# Substitutions at the interface between a nanobody and an anti-sigma factor antagonist

Target sequence: MEIKTRSAGDVTIFELAGRFDNYSTPAIAEQLDRLVQVASPKIIVDLSGVTFVDSTGLATLVQGMKRSRQQSGDLLLCGLQRSVFMIFELTRLDKAFYIFVDEAHALQHFTA

Starting nanobody sequence: QVQLQESGGGLVQAGGSLRLSCAASAAISDLEFVGWYRQAPGKERAAAAAAFINGTTIAADSVKGRFTISRDNAKNTVYLQMNSLKPEDTAVYYCAAELPSRPGYDYWGQGTQVTVSS

Predicted structure:
Amino acid sequence: MEIKTRSAGDVTIFELAGRFDNYSTPAIAEQLDRLVQVASPKIIVDLSGVTFVDSTGLATLVQGMKRSRQQSGDLLLCGLQRSVFMIFELTRLDKAFYIFVDEAHALQHFTA
Amino acid sequence: QVQLQESGGGLVQAGGSLRLSCAASAAISDLEFVGWYRQAPGKERAAAAAAFINGTTIAADSVKGRFTISRDNAKNTVYLQMNSLKPEDTAVYYCAAELPSRPGYDYWGQGTQVTVSS
Repeated sequence: MEIKTRSAGDVTIFELAGRFDNYSTPAIAEQLDRLVQVASPKIIVDLSGVTFVDSTGLATLVQGMKRSRQQSGDLLLCGLQRSVFMIFELTRLDKAFYIFVDEAHALQHFTA
Repeated sequence: QVQLQESGGGLVQAGGSLRLSCAASAAISDLEFVGWYRQAPGKERAAAAAAFINGTTIAADSVKGRFTISRDNAKNTVYLQMNSLKPEDTAVYYCAAELPSRPGYDYWGQGTQVTVSS
């Protein structure tokens, strides 16, 4: 899995591509751990290049979201392909996250 | 470019079984997943079960242990075996799929009615 990290103001955007599984999880988990140490982390995870997510990948996103909210921030998702969105639906995680069609819509959530 | 056709729905007594079929116009080995959604009267469409290209299958908690998804690559068909059916399983069942090479393009069937009487 490739990770591209970008900034839009005080928002950090992770653009992921490939398979988000136990093998690929440590790299993104380390970056998330650093971000959730600050006040009001604003994180967007762009999943548009991700074709599959396993239970380890899901747990990593849930932990990042929960820790961000504990610091008065949030972790938003965007660009979910049908294959990945169905995994979220089947595990009921589609109701736990704010999920957007693309990065622009997710950015609006932080600026609204 | 991918056409999906569901079949196998009908009326069945509670505790009975049905097998739904989703026939694809493309090789199902080329699809990232084939999954089943269902929509009960007056409710939102909900994911029921899916089979992924890597062999992983996932089922919703409400149907786990009762519904089994399987593939027949030679027939380009995905099956949903529904056992121990309950009245709350009454819904229109849709199959859906995605090509790995065309992210953002969802393919859907027309749906097949399943009615479970008490």

The target is an anti-sigma factor antagonist from Chloroflexota, or possibly one domain of it, and the binder is a nanobody of 118 residues. The site centres on a target helix bearing the hydrophobic Met86, Ile87 and Leu90 alongside the polar Arg82, Ser83 and Glu89. Neighbouring target loops contribute Arg19, Thr51, Phe52 and Gln81. The nanobody meets this surface with its three complementarity-determining regions (CDRs) and part of its framework. Residues are numbered sequentially along each chain, not by an antibody scheme.

Every structure, gain, loss and neutral effect described here is a computational estimate, not a measurement. Each candidate is made from, and compared with, the best design so far, called the incumbent.

## CDR2 and CDR1 along the target helix

The first candidate, A59D, has a neutral predicted effect, and the starting design remains the incumbent. Binder Ala59 in CDR2 only grazes target Leu90, and aspartate does the same. The position appears peripheral enough to accept a charge without profiting from it.

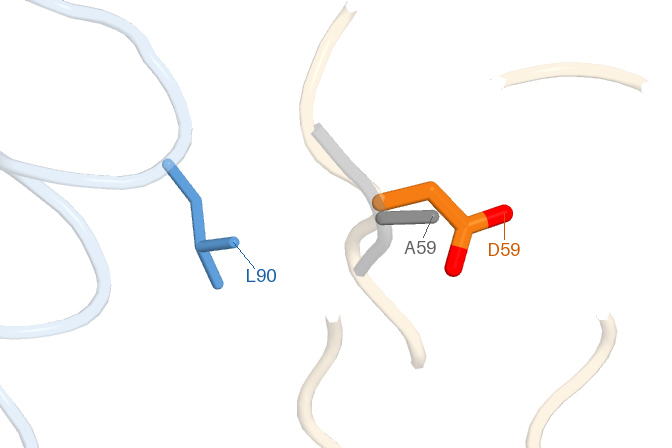
A59D beside target Leu90, with the old side chain in gray, the new one in orange and the target in blue. In every panel, a dashed line is a polar contact in that particular model; the discussion ignores those that don't recur across predictions.

N54W/I58W is expected to hurt greatly and is discarded. In the incumbent, Asn54 lies at the fringe of target Arg19 and Phe52, while Ile58 rests against target Ile87 and Leu90. With tryptophan at both positions, the nanobody cannot be placed reliably. The indole rings may be too bulky for this face of CDR2, although neither can be blamed individually.

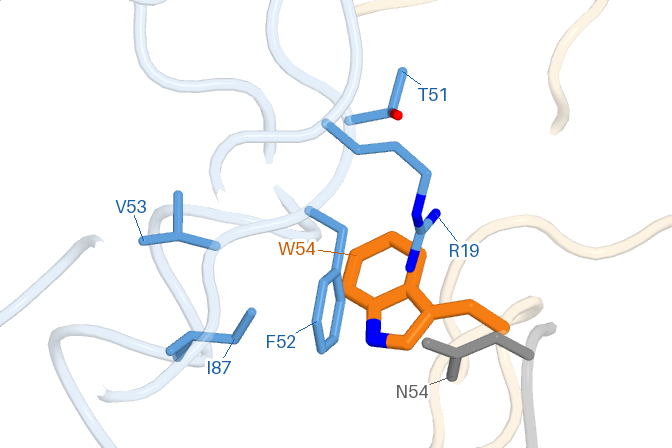
N54W, with the variant laid onto the earlier design's pose, near target Arg19, Thr51 and Phe52.

For F33I/T56I, the predicted effect is strongly negative. Binder Phe33 in CDR1 ordinarily covers target Arg82, Ser83 and Met86, and binder Thr56 leans on target Phe52. The candidate yields no dependable structure of the complex, so its contacts are unknown. Isoleucine branches close to the backbone and may be unable to reach across the helix as phenylalanine does.

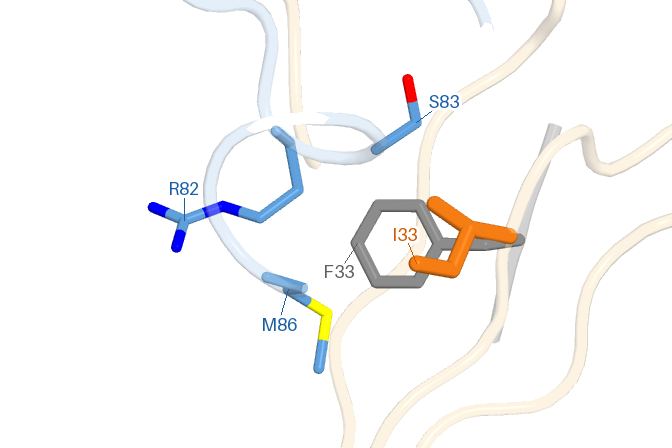
F33I opposite target Arg82, Ser83 and Met86.

F33I/N54M likewise gives a large predicted loss, leaving the incumbent in place. The same change against the helix now accompanies a methionine in place of the asparagine that skirts target Arg19 and Phe52, and again no trustworthy binding mode emerges. Suspicion falls on Ile33 as the substitution shared by both candidates, but it is not tested alone.

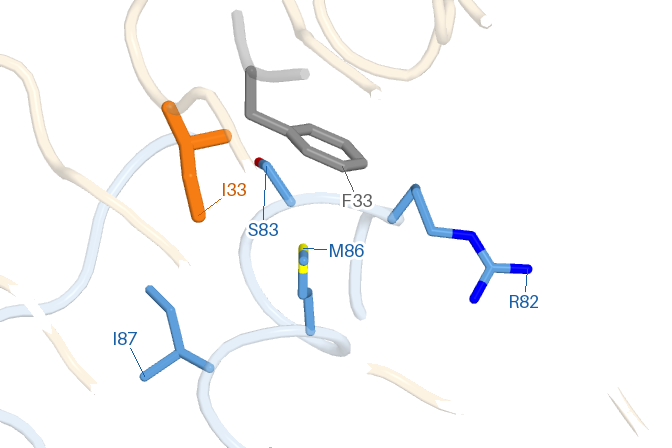
F33I with target Arg82, Ser83, Met86 and Ile87.

## The polar surface around target Ser83 and Arg19

I58L/E98N is predicted to stabilize the complex, and both substitutions enter the incumbent. Leu58 keeps the hydrophobic contacts of isoleucine with target Ile87 and Leu90. In CDR3, Glu98 hydrogen-bonds to target Ser83 and to the backbone of Arg82 and Ser83, whereas Asn98 merely brushes these residues and Gln81. Elsewhere, binder Glu32 gains a contact with target Thr51.

The contacts do not readily explain this gain, since hydrogen bonds are lost. One possibility is that a neutral amide costs less to withdraw from water than a carboxylate, but this candidate does not separate the two substitutions.

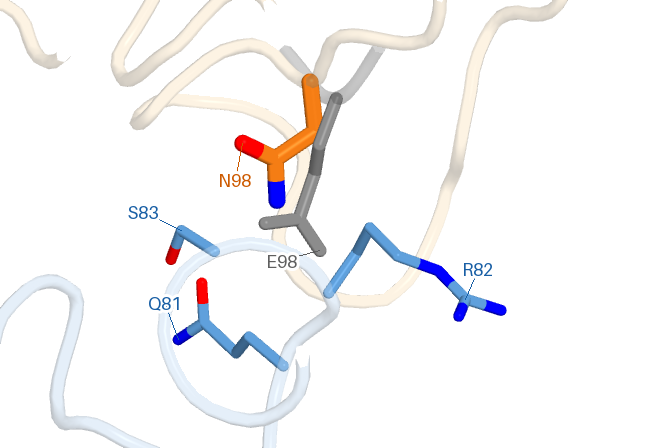
E98N next to target Gln81, Arg82 and Ser83.

F52Y is expected to help and is carried forward. The binder's ring still lies against target Phe52, Ser83 and Ile87, and the added hydroxyl forms a hydrogen bond to the backbone of Ser83. Binder Glu32 also comes into contact with target Ser83, and Asn98 acquires a hydrogen bond to target Gln81. The gain belongs to this single substitution, probably because tyrosine adds a directional polar anchor while preserving the aromatic fit.

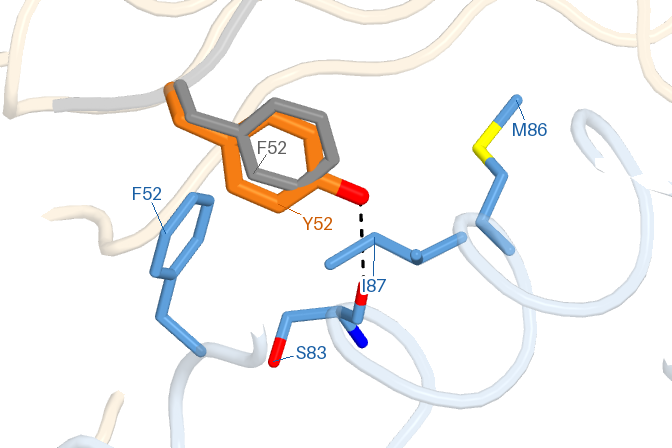
Binder substitution F52Y among target Phe52, Ser83, Met86 and Ile87.

With E32F, the nanobody is less likely to bind, by the model, so glutamate stays. Glu32 in CDR1 forms a salt bridge with target Arg19 and touches Thr51 and Ser83. Phenylalanine retains only the contact with Thr51. A larger hydrophobic surface seems to be poor compensation for the charge pair at this edge of the site.

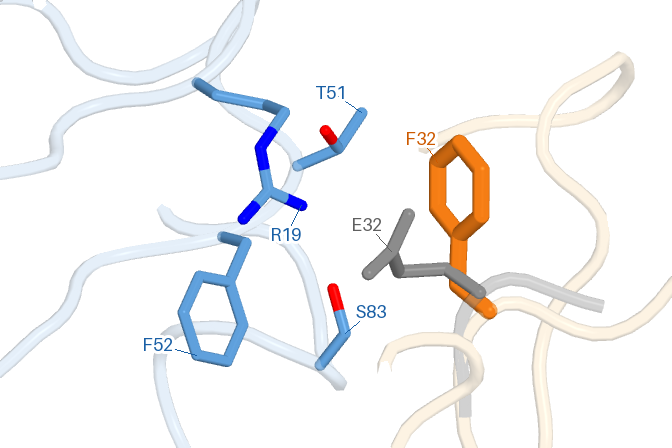
E32F near target Arg19, Thr51, Phe52 and Ser83.

S101G makes no appreciable predicted difference and is not retained. Binder Ser101 in CDR3 has no persistent contact with the target at this stage, while the backbone of Gly101 hydrogen-bonds to target Gln81. Binder Asn98 also settles against target Arg82 and bonds to the backbone of Ser83. These added contacts bring no evident benefit, perhaps because a loop containing glycine is more flexible and costs more to order.

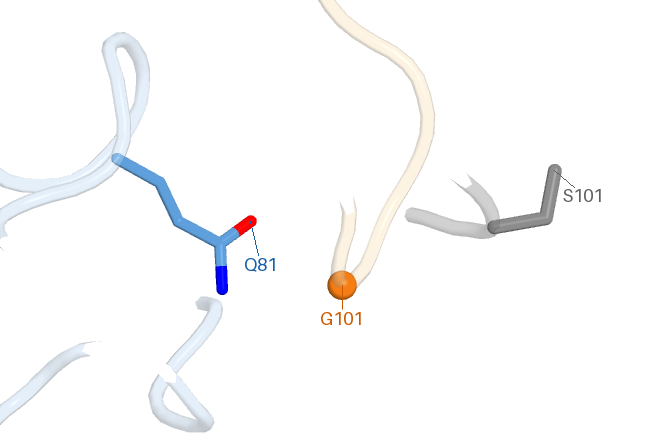
S101G and target Gln81, with the old binder laid onto the new pose.

E32F/Y52F is predicted to destabilize the complex severely. Binder Phe32 lacks the salt bridge to target Arg19, and binder Phe52 keeps its ring contacts but cannot bond to the backbone of target Ser83. CDR3 also loosens at target Gln81, which loses its hydrogen bond with Asn98 and its contact with Pro103. The loss exceeds that of E32F alone, which supports a separate contribution from the tyrosine hydroxyl.

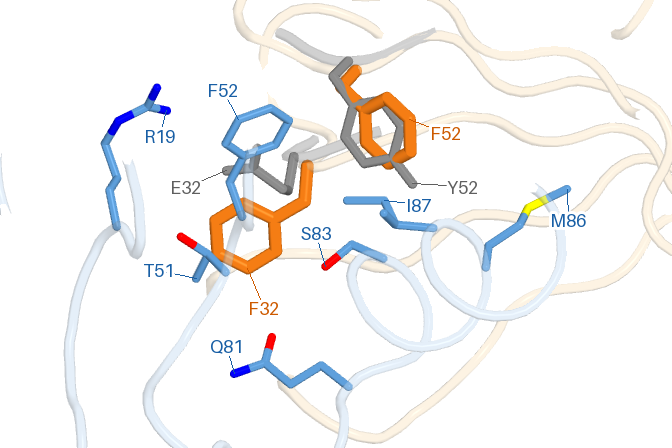
Y52F and E32F with target residues including Arg19, Thr51, Phe52, Gln81 and Ser83.

A large predicted loss also follows E32L/L58Y, and the incumbent is unchanged. Leu32, like phenylalanine, touches target Thr51 but offers no charge to Arg19. Tyr58 maintains the contacts with target Ile87 and Leu90 and extends to Thr91, while binder Asn98 and Pro103 again lose their interactions with target Gln81. The missing salt bridge probably accounts for part of the loss. Tyrosine may add strain, and its longer reach does not rescue the candidate.

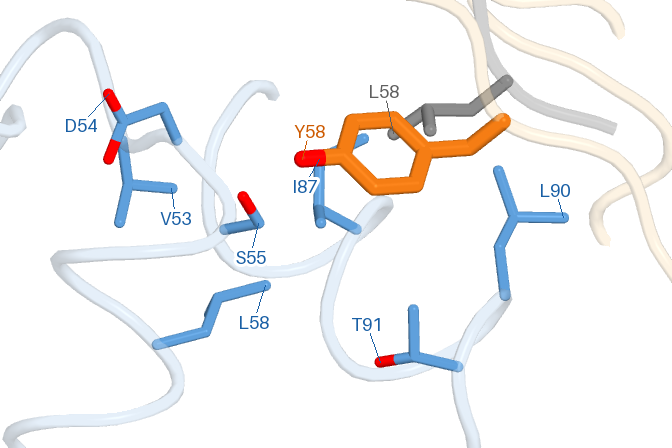
Binder substitution L58Y with target residues including Ile87, Leu90 and Thr91.

## Around target Arg82 and Met86

The predicted effect of F33M/D106E is positive, and this candidate becomes the incumbent. Met33 covers the same target residues as phenylalanine, namely Arg82, Ser83 and Met86. Glu106 in CDR3 preserves both the close contact and the salt bridge that aspartate makes with target Arg82.

The differences appear nearby. Binder Asn98 now lies against target Arg82 and hydrogen-bonds to the backbone of Arg82 and Ser83, while Pro103 parts from target Gln81. A flexible methionine and a longer acidic side chain may let CDR3 seat itself better at the start of the helix, though either substitution could be responsible.

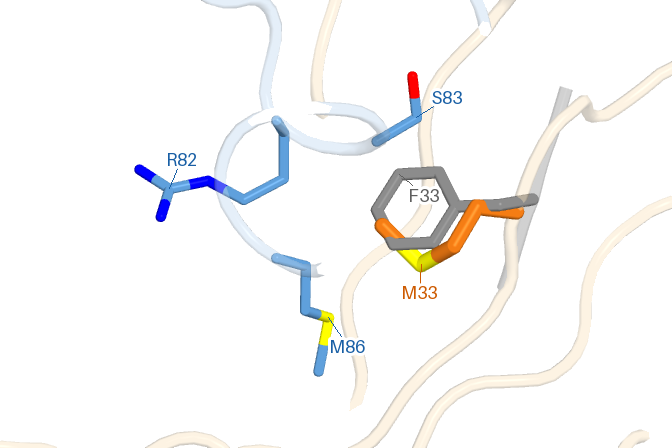
F33M against target Arg82, Ser83 and Met86.

N54K/L99R leaves the nanobody far less likely to bind, by the model. Both original residues are marginal to the interface, with Asn54 near target Arg19 and Phe52 and Leu99 near target Gln81, yet the candidate has no well-defined placement. Repulsion between Lys54 and target Arg19 is plausible, as is a disturbance of CDR3 by Arg99. The slight original contacts cannot settle the matter.

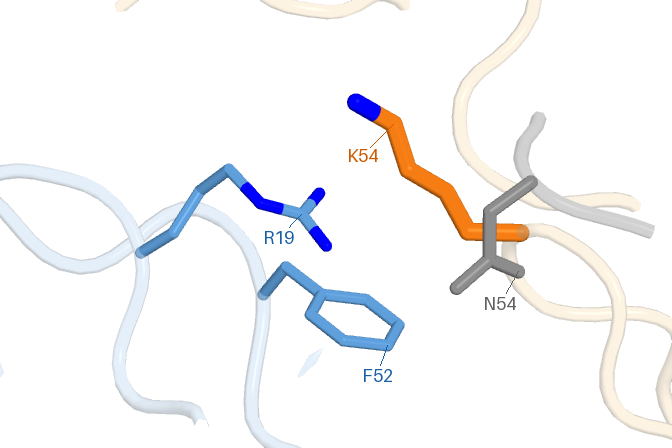
N54K beside target Arg19 and Phe52.

G35A/L58V is expected to hurt substantially. Ala35, like the glycine it replaces, makes only glancing contact with target Met86. The shorter Val58 still reaches target Leu90 but no longer meets Ile87. Farther away, binder Asp61 loses a salt bridge with target Arg92, and binder Arg102 exchanges its contact with target Ala17 for a salt bridge with Glu15. These scattered changes suggest a shift in how the nanobody sits, which could arise from poorer filling at position 58, the extra methyl at position 35, or both.

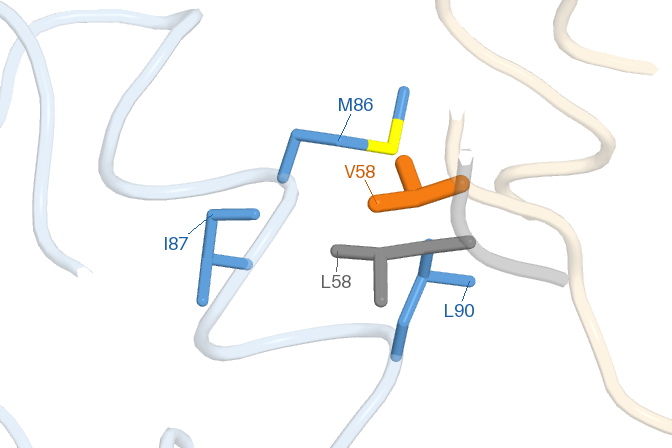
Binder substitution L58V facing target Met86, Ile87 and Leu90.

For A50D/Y52F, the model predicts a large loss, and the incumbent stands. Binder Ala50 normally sits against target Met86, while Tyr52 combines its ring contacts with the backbone bond to target Ser83. The candidate's complex is too uncertain to inspect. Removing the hydroxyl reverses an earlier gain, and a carboxylate pressed against methionine would probably add a penalty by giving up water without finding a countercharge.

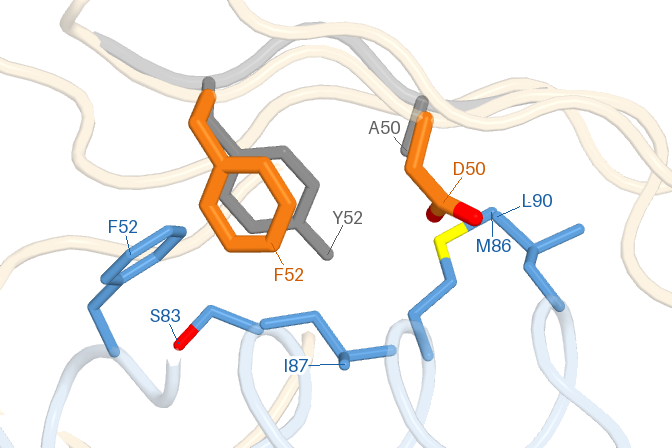
Y52F and A50D, with the variant laid onto the earlier design's pose, near target Phe52, Ser83, Met86, Ile87 and Leu90.

## CDR3 and CDR1 at the start of the helix

E32F/E106D has a strongly negative predicted effect. Phe32 touches target Thr51 and Ser83 but forfeits the salt bridge with Arg19. Asp106 still pairs with target Arg82, and binder Pro103 regains its contact with target Gln81. However, binder Asn98 loses its hydrogen bonds to Gln81 and to the backbone of Arg82 and Ser83. This would fit a role for the longer Glu106 in positioning Asn98, although the accompanying E32F is itself unfavourable and clouds the comparison.

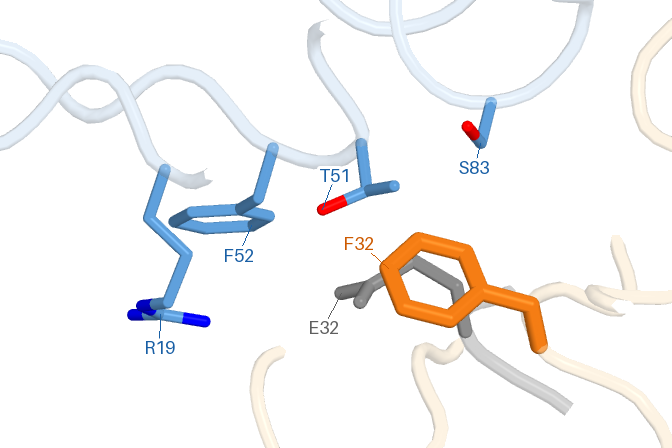
E32F with target Arg19, Thr51, Phe52 and Ser83.

M33F/N98E, which restores two starting residues, is predicted to destabilize the complex. Phe33 contacts the same stretch of helix as methionine. Glu98 still bonds to target Ser83 and to the backbone of Arg82 and Ser83, but lacks the bond that asparagine makes to Gln81. Further along CDR3, Ser101 loses the backbone hydrogen bond it now has with target Gln81, Gly104 gains one, and Arg102 leaves target Ala17 and Gly49. The loss may therefore reflect a rearranged loop more than a changed surface at position 33.

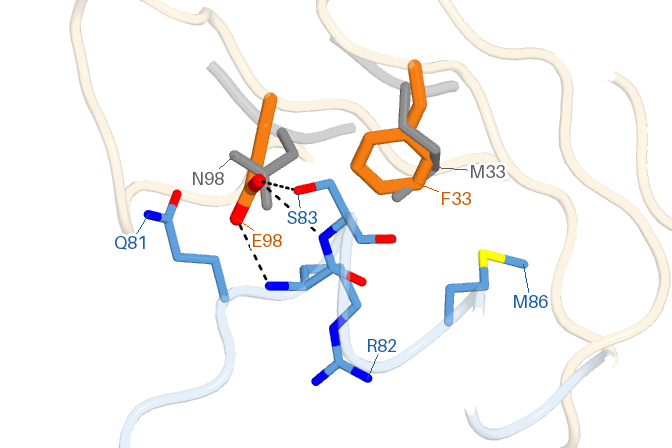
N98E and M33F alongside target Gln81, Arg82, Ser83 and Met86.

N98E alone is also expected to hurt, so Asn98 remains. Glutamate keeps hydrogen bonds to target Ser83 and its backbone, but those to Gln81 and the Arg82 backbone disappear. Binder Ser101 and Arg102 lose the same contacts as in the preceding candidate. This comparison isolates a preference for asparagine in the incumbent, plausibly because its short amide can both donate and accept hydrogen bonds, whereas a carboxylate only accepts them. Because the loss is of similar size with or without M33F, the separate value of Met33 stays unresolved.

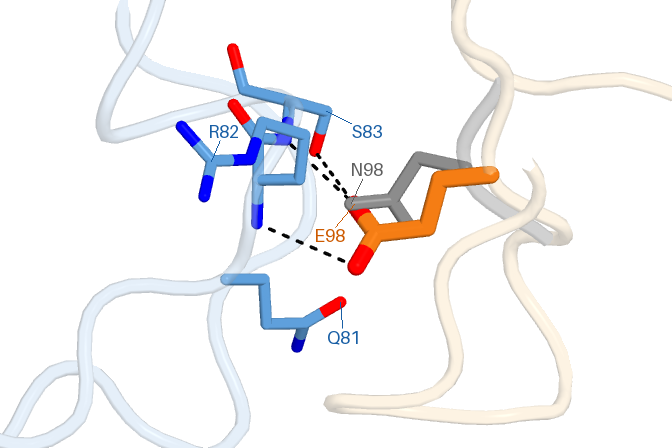
N98E next to target Gln81, Arg82 and Ser83.

## The CDR1 and CDR2 surface from target Met86 to Arg19

G35Y produces a large predicted loss. Binder Gly35 lies just within reach of target Met86, and with tyrosine in its place no credible arrangement of the two proteins is found. Sparse contact at a glycine need not mean that there is a cavity to fill. Together with the candidate containing Ala35, this result suggests that the absence of a side chain leaves necessary room for the helix or for neighbouring binder residues.

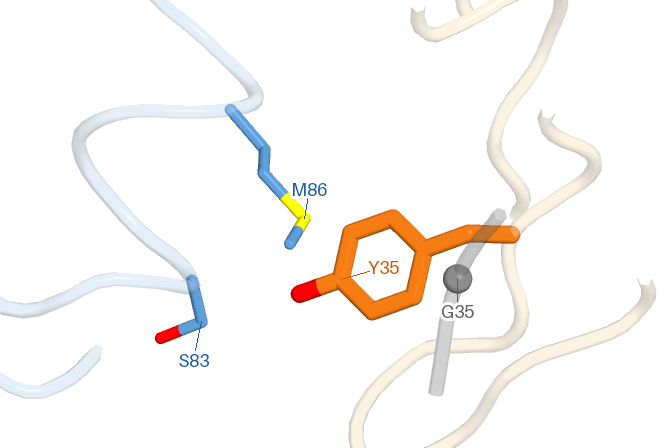
G35Y near target Ser83 and Met86.

E32D/Y52R makes binding much less likely, by the model, and is not adopted. The incumbent uses Glu32 to pair with target Arg19 and Tyr52 to engage target Phe52, Ser83 and Ile87, but the candidate cannot be positioned with any certainty. Aspartate keeps the charge and may be too short for the salt bridge, while arginine brings a positive charge to a largely hydrophobic patch that accommodates an aromatic ring. Their individual shares are unknown.

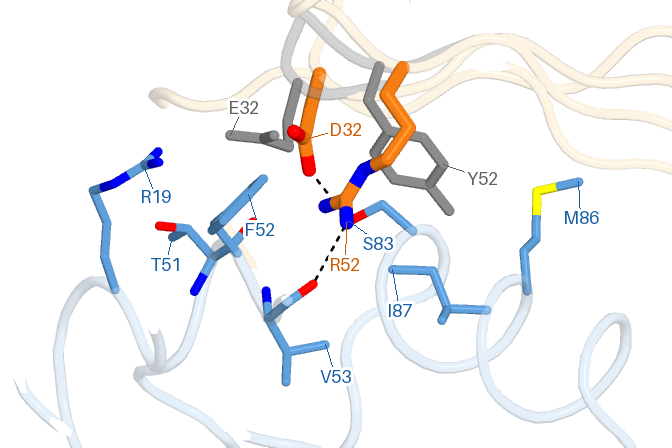
Y52R and E32D with target residues including Arg19, Thr51, Phe52, Ser83 and Ile87.

## The interface as a whole

The best design overall carries F33M/F52Y/I58L/E98N/D106E. By the model, it is far more likely to bind than the starting nanobody, and its interface is predicted with confidence.

Final nanobody sequence: QVQLQESGGGLVQAGGSLRLSCAASAAISDLEMVGWYRQAPGKERAAAAAAYINGTTLAADSVKGRFTISRDNAKNTVYLQMNSLKPEDTAVYYCAANLPSRPGYEYWGQGTQVTVSS

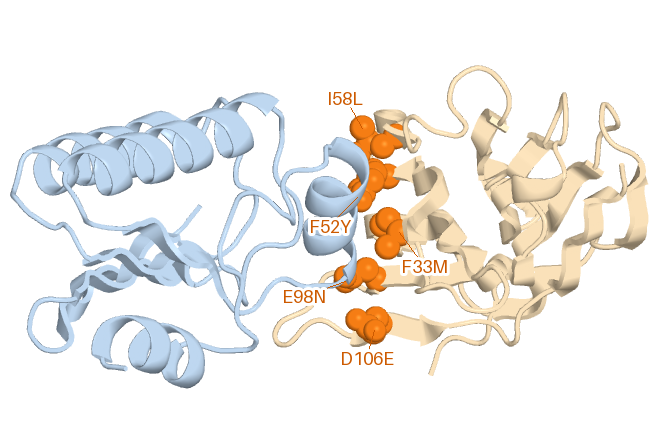
The whole final complex, with the target in pale blue, the binder in pale orange and the side chains that differ from the start as orange spheres.

The predictions favour a binder that covers the hydrophobic face of the target helix closely without crowding it. Tyrosine is preferred at binder position 52, where its ring meets target Phe52 and Ile87 and its hydroxyl reaches the backbone of Ser83. Position 58 suits a medium aliphatic side chain, leucine or isoleucine, that spans target Ile87 and Leu90, and position 33 accepts methionine or phenylalanine. The small binder residues Gly35, Ala47 and Ala50 lie around target Met86. Framework Tyr37 hydrogen-bonds to target Arg82 and Glu89, although it is never varied.

Around this core, the predictions favour specific polar partners: glutamate at binder position 32 for target Arg19, asparagine at 98 for target Gln81 through Ser83, and an acid at 106 for target Arg82. Single substitutions support Glu32, Tyr52 and Asn98, whereas Met33, Leu58 and Glu106 are supported only in combination.

The clearest things to avoid are a hydrophobic replacement for Glu32, a bulky residue at 35 and a return to glutamate at 98. Paired substitutions also caution, with less certainty, against isoleucine at 33, a charge at 50 or 52, larger residues at 54, and aromatic or shortened side chains at 58.